This site asks an antibody to satisfy mixed chemistry. Exposed aromatic and aliphatic side chains need nonpolar cover, while nearby charges and backbone groups need polar partners to replace the water that binding removes. The target is a bacterial DUF2007 domain-containing protein.

Target sequence: MDEKLVTISTHGTIMDAEIEKSLLESEGIEGFIRNLFANALYPGLLGEVELQVREEDVEKALVALGR

Starting antibody Fv: VH: EVQLQESGPSLVKPSQTLSLTCSVTGVSISSFDWNWIRKFPGNKFEYMGYINSYGLLSYNPSLKSRISFTRDTSKNQFYLKLNSVTTEDTATYYCAISDGAIWGAGTTVTVSS VL: DVVMTQSPVSLPVSLGDQASISCRSSQSLLAKYVGTHLHWFLQKPGQSPKLLIYKVSNRFSGVPDRFSGSGSGTDFTFKISRVEAEDLGVYFCFQAQESPYTFGGGTKLEIK

All structures and outcomes here come from model predictions, not from experiments. The prefixes H: and L: mark the antibody's heavy and light chains, target residues have no prefix, and numbering is sequential along each chain. Each mutant is built on and compared with the working design, the best one so far.

## Mutant 1

Problem: What do H:D99S and H:A101S do in CDR-H3?

Solution: Predicted binding is about the same, so neither is kept. H:Ser99 replaces a salt bridge to Arg34 with a hydrogen bond and also bonds to the Leu36 backbone, while H:Ser101 bonds to the Phe37 backbone. These gains may offset the lost charge pair.

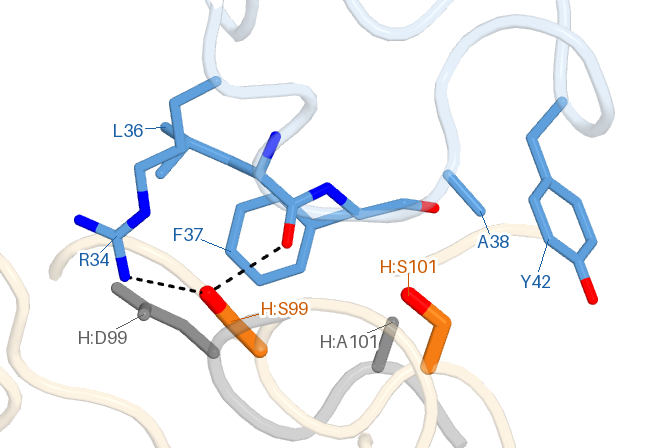
H:D99S and H:A101S near Arg34, Leu36 and Phe37, with old side chains gray, new ones orange and target residues blue. Only one of the repeated predictions is pictured each time, with dashes for its possible hydrogen bonds; the text follows the consensus of the predictions, so the two can differ.

## Mutant 2

Problem: How does H:S98N affect the same loop?

Solution: The mutant is predicted to bind about as tightly and is set aside. Asparagine keeps serine's contact and backbone hydrogen bond with Leu36 but loses the bond to the Asn35 backbone, which appears dispensable.

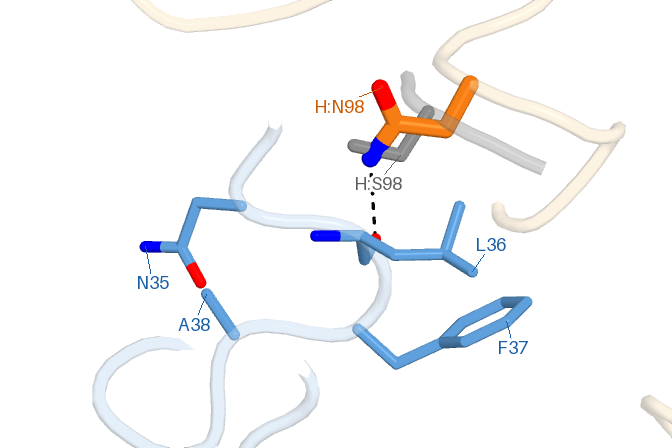
H:S98N beside Asn35 and Leu36.

## Mutant 3

Problem: What follows from the framework mutation L:Y54L?

Solution: It is predicted to bind more tightly and becomes the working design. The tyrosine lay against Phe37 and Glu48, hydrogen bonding to the latter. Leucine gives up Glu48 but touches both Phe37 and Leu45, so a wholly nonpolar side chain may suit this patch better.

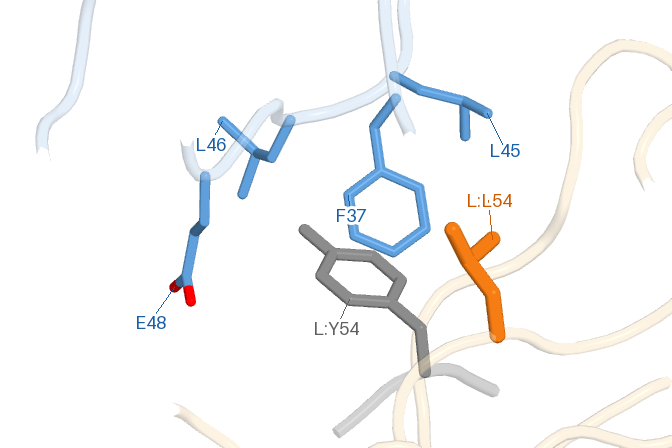
L:Y54L among Phe37, Leu45 and Glu48.

## Mutant 4

Problem: What happens with H:D33N in CDR-H1 and H:L56P in CDR-H2?

Solution: Binding is predicted to weaken, and both are dropped. Neutral H:Asn33 cannot keep the salt bridge to Arg34, and proline loses leucine's contacts with Leu5 and Phe32. Nearby links to Asp2 and Glu3 also go. Either mutation could be responsible.

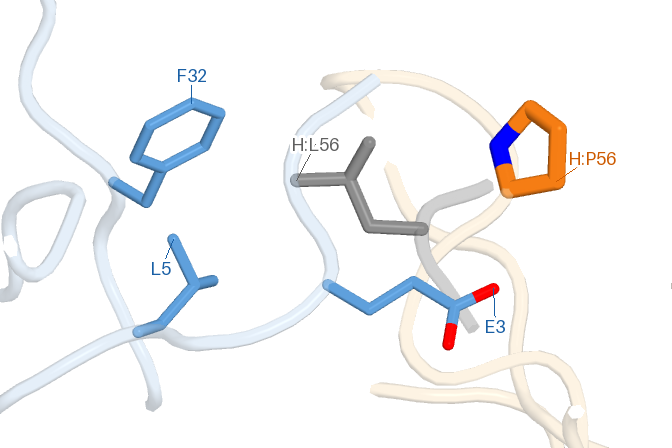
H:L56P near Glu3, Leu5 and Phe32.

## Mutant 5

Problem: How do L:L54I and the CDR-L2 mutation L:F60W fare together?

Solution: This pair is predicted to bind more weakly and is discarded. Isoleucine loses leucine's close fit against Phe37 and Leu45, while tryptophan adds Leu46 to the Tyr42 and Leu45 contacts. The antibody shifts, losing salt bridges to Arg34 and Glu48. Altered branching or extra bulk may be the cause.

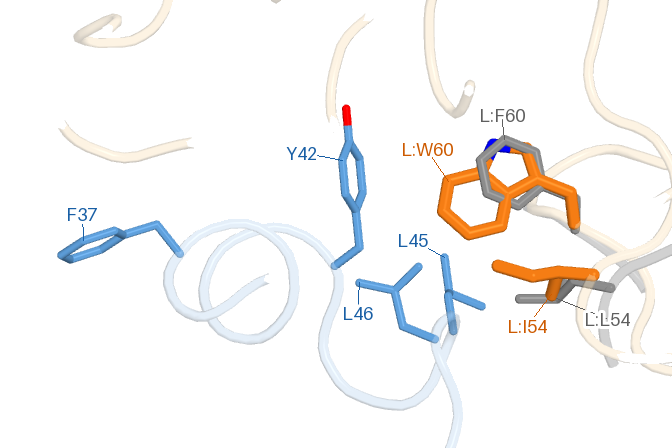
L:F60W and L:L54I with Phe37, Tyr42, Leu45 and Leu46.

## Mutant 6

Problem: What comes of H:Y54W in CDR-H2 with H:I97T in CDR-H3?

Solution: Weaker binding is predicted, so the working design stands. Tryptophan still covers Phe32 and Ile33 and reaches Lys21, but loses tyrosine's hydrogen bond to the Ile33 backbone. H:Thr97 touches Phe37 where isoleucine touched Leu41. The binding position moves and the H:Asp33 salt bridge to Arg34 breaks, with neither mutation singled out.

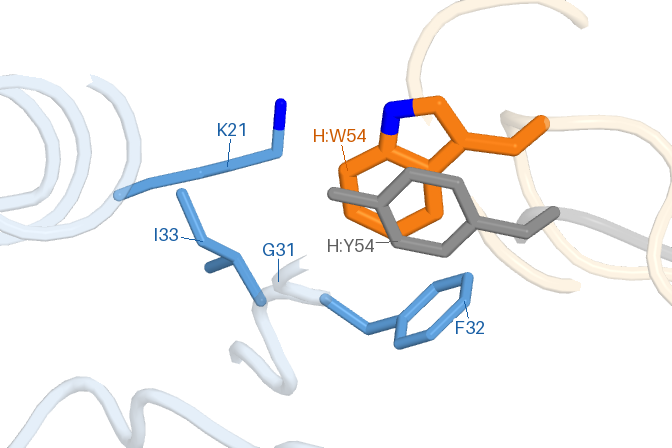
H:Y54W beside Lys21, Phe32 and Ile33.

## Mutant 7

Problem: What does H:F32K do in CDR-H1?

Solution: The mutant is expected to bind more weakly and is not kept. The phenylalanine ring rested against Ala38 and Leu41, whereas lysine only grazes Asn35 and Ala40. Its neighbour H:Asp33 also loses the Arg34 salt bridge. A flexible, charged side chain probably covers this nonpolar spot poorly.

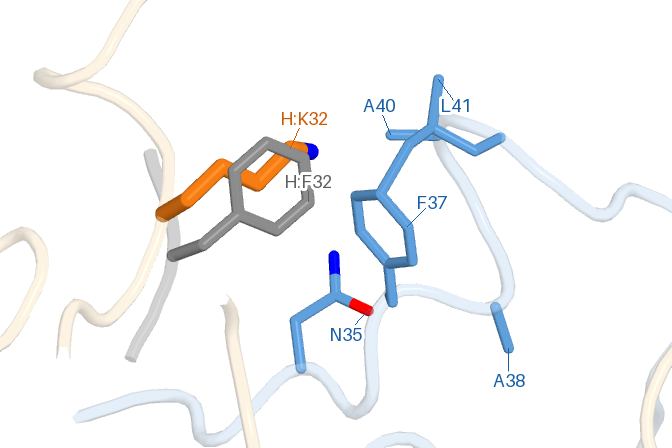
H:F32K near Asn35, Ala38, Ala40 and Leu41.

## Mutant 8

Problem: What is the effect of H:Y54E?

Solution: Predicted binding is weaker, and tyrosine stays. Glutamate forms a salt bridge with Lys21 but abandons Phe32 and Ile33, including the backbone hydrogen bond. The antibody also shifts and loses links to Arg34, Asp2 and Glu3. An exposed charge pair seems a poor exchange for all this.

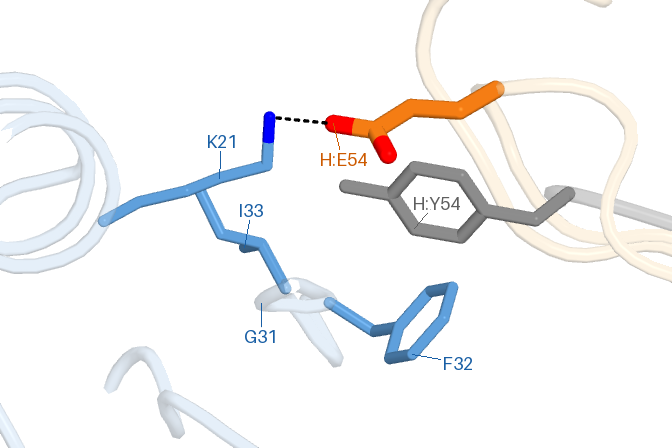
H:Y54E with Lys21, Phe32 and Ile33.

## Mutant 9

Problem: How does H:Y59R in CDR-H2 change binding?

Solution: The model predicts tighter binding, and the mutation joins the working design. Tyrosine hardly reached Asp2. Arginine lies against it, forms a salt bridge and adds a hydrogen bond through its own backbone. H:Lys64 loses its salt bridge to Asp2, so arginine appears to take over as the better-placed partner.

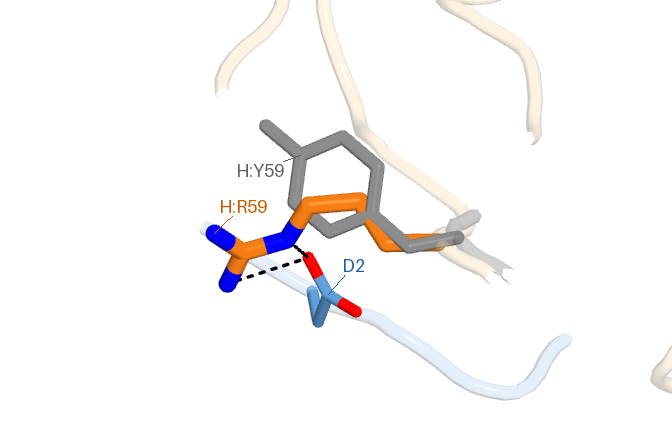
H:Y59R next to Asp2.

## Mutant 10

Problem: What results from pairing H:D33E with H:I97V?

Solution: The pair is predicted to bind more tightly, and both are carried forward. Glutamate keeps the Arg34 salt bridge and now rests along that arginine instead of Leu36. The smaller valine still meets Leu41. In CDR-H3, H:Ser98 gains contact with Tyr42, and H:Asp99 with Leu36 and Phe37. The fit may improve, but the credit cannot be divided.

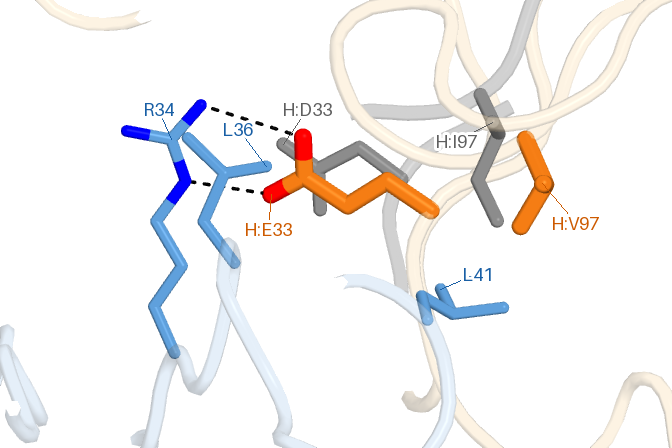
H:D33E and H:I97V with Arg34, Leu36 and Leu41.

## Mutant 11

Problem: What does H:S58K do in CDR-H2?

Solution: Predicted binding is essentially unchanged, and the working design stays. Like serine, lysine only brushes Asp2. A nearby opposite charge apparently offers little unless the side chains engage.

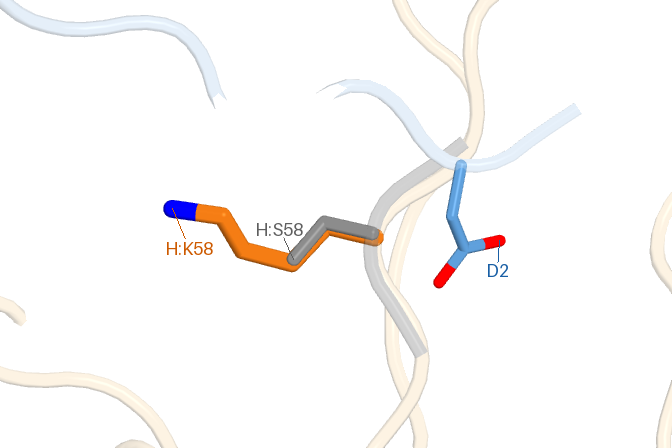
H:S58K near Asp2.

## Mutant 12

Problem: How does H:Y54N fare?

Solution: It is predicted to bind far more weakly and is dropped. Asparagine still touches Phe32 but loses the hydrogen bond to the Ile33 backbone. Tryptophan and glutamate lose it too, suggesting that tyrosine's ring holds its hydroxyl at just the needed reach.

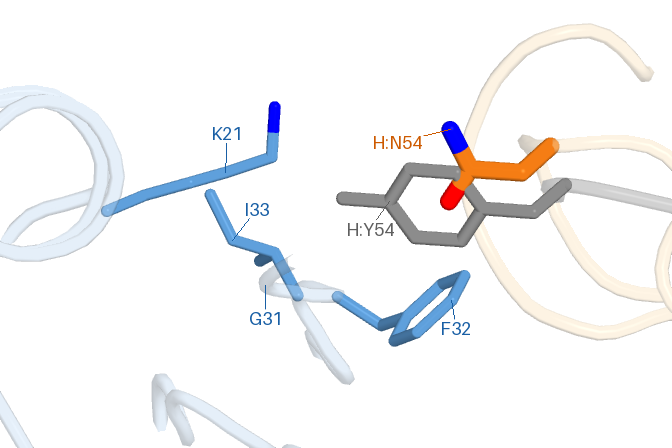
H:Y54N beside Phe32 and Ile33.

## Mutant 13

Problem: What happens when H:F32Y accompanies L:G35A in CDR-L1?

Solution: The prediction shows little change in binding, so neither is adopted. Tyrosine preserves the ring's contacts with Ala38 and Leu41, and the backbone of L:Ala35 bonds to Glu48 as glycine's did. Both positions keep their roles, while contacts elsewhere come and go.

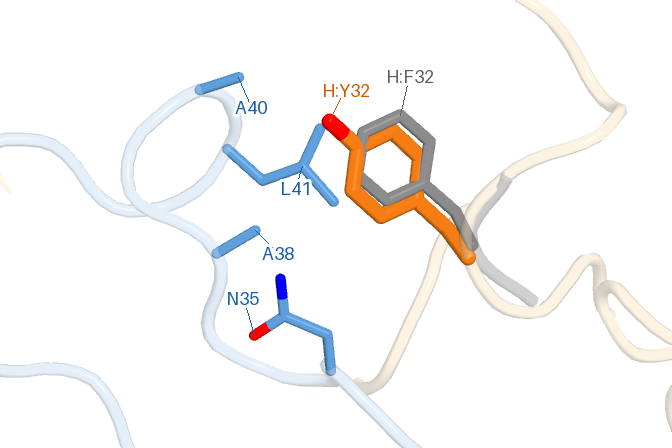
H:F32Y near Ala38 and Leu41.

## Mutant 14

Problem: What do H:L57Y and H:S58K do together in CDR-H2?

Solution: Tighter binding is predicted, and both enter the working design. Where leucine made only glancing contact, H:Tyr57 lies against Met1 and Asp2 and forms a backbone-to-backbone hydrogen bond with Glu3. H:Lys58 now touches Glu3, and H:Tyr50 hydrogen bonds to it. Since H:S58K alone makes no clear difference, the tyrosine probably drives the gain, perhaps with the lysine's help.

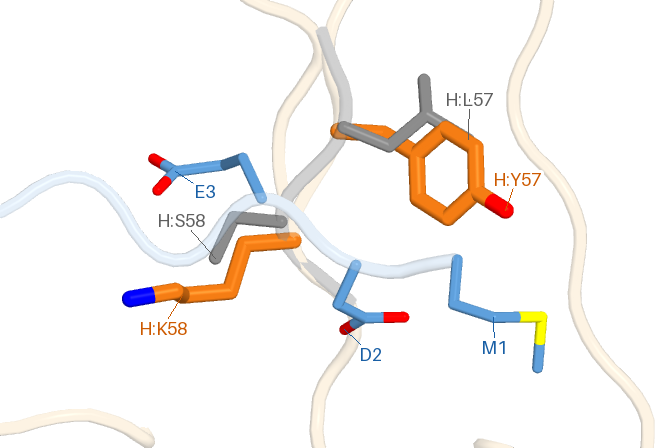
H:L57Y and H:S58K with Met1, Asp2 and Glu3.

## Mutant 15

Problem: What follows from H:K58D with L:H37R in CDR-L1?

Solution: This mutant is predicted to bind more weakly and is set aside. H:Asp58 loses the Glu3 contact and sits near negative Asp2. L:Arg37 still touches Phe37 and adds Leu36, but loses histidine's hydrogen bond to Glu48 and approaches positive Arg34. Repulsion at either place could explain the result.

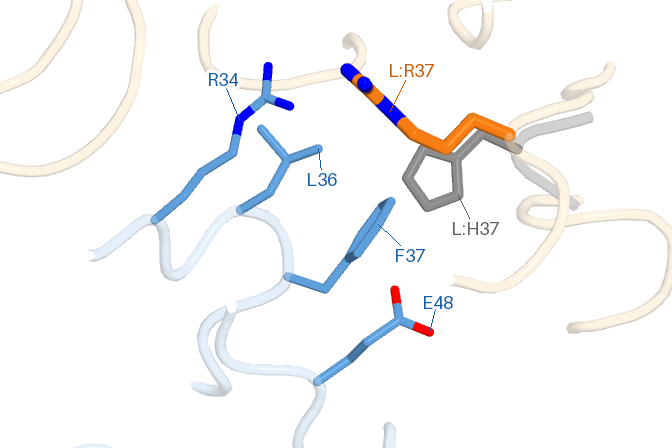
L:H37R among Arg34, Leu36, Phe37 and Glu48.

## Mutant 16

Problem: How does H:Y54Q fare alongside L:Y33N in CDR-L1?

Solution: Much weaker binding is predicted, and neither is kept. Glutamine scarcely meets Phe32 and loses the Ile33 backbone bond. L:Asn33 keeps the bond to Thr10 and trades a hydrogen bond to the Ile8 backbone for one to Thr7, but no longer covers Thr7, Ile8 and Ser9. Given the H:Y54N result, the heavy-chain mutation could suffice, so the light-chain cost is unknown.

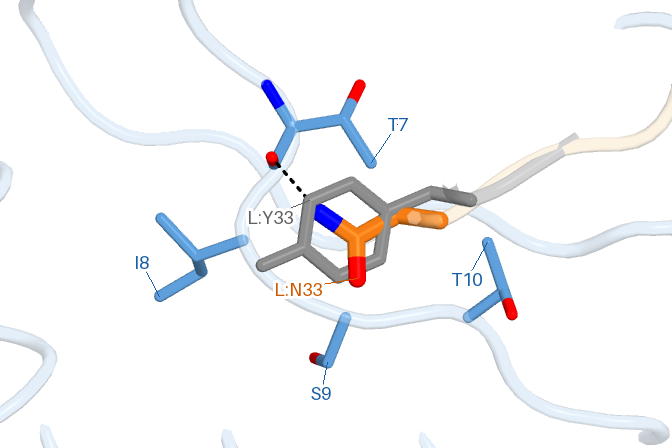
L:Y33N beside Thr7, Ile8, Ser9 and Thr10.

## What the target wants

The best design is mutant 14, carrying L:Y54L, H:Y59R, H:D33E, H:I97V, H:L57Y and H:S58K. It is predicted to bind far more tightly than the starting antibody, and its interface is modelled with confidence.

Final sequence: VH: EVQLQESGPSLVKPSQTLSLTCSVTGVSISSFEWNWIRKFPGNKFEYMGYINSYGLYKRNPSLKSRISFTRDTSKNQFYLKLNSVTTEDTATYYCAVSDGAIWGAGTTVTVSS VL: DVVMTQSPVSLPVSLGDQASISCRSSQSLLAKYVGTHLHWFLQKPGQSPKLLILKVSNRFSGVPDRFSGSGSGTDFTFKISRVEAEDLGVYFCFQAQESPYTFGGGTKLEIK

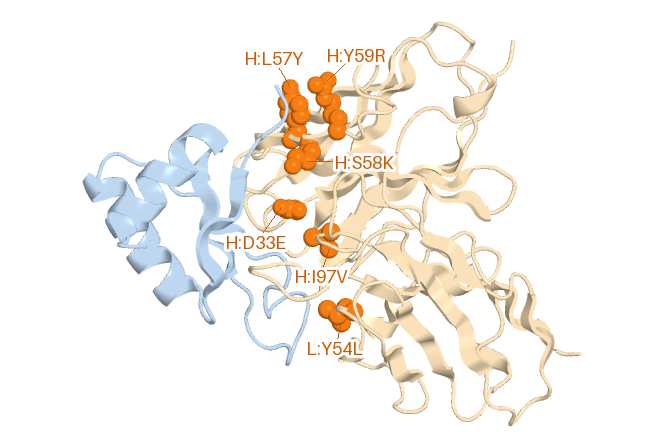
The final complex, with the target pale blue, the antibody pale orange and side chains that differ from the start as orange spheres.

The predictions most clearly favor H:Tyr54, which covers Phe32 and bonds to the Ile33 backbone. Every mutant replacing it is predicted to bind more weakly. They also favor nonpolar cover for the loop from Leu36 to Leu45, with an aromatic ring at H:32 against Ala38 and Leu41, and leucine at L:54 against Phe37 and Tyr42.

The target's acidic N-terminus suits H:Arg59 opposite Asp2 and H:Tyr57 along Met1 to Glu3, with H:Lys58 beside it. Arg34 is best matched by an acid at H:33, here glutamate. L:Tyr33 and L:His37 supply further contacts, although neither is tested alone.

The predictions argue against trading these rings for small polar or charged side chains, placing like charges near Asp2 or Arg34, and gaining a salt bridge at the expense of a close fit and a backbone hydrogen bond.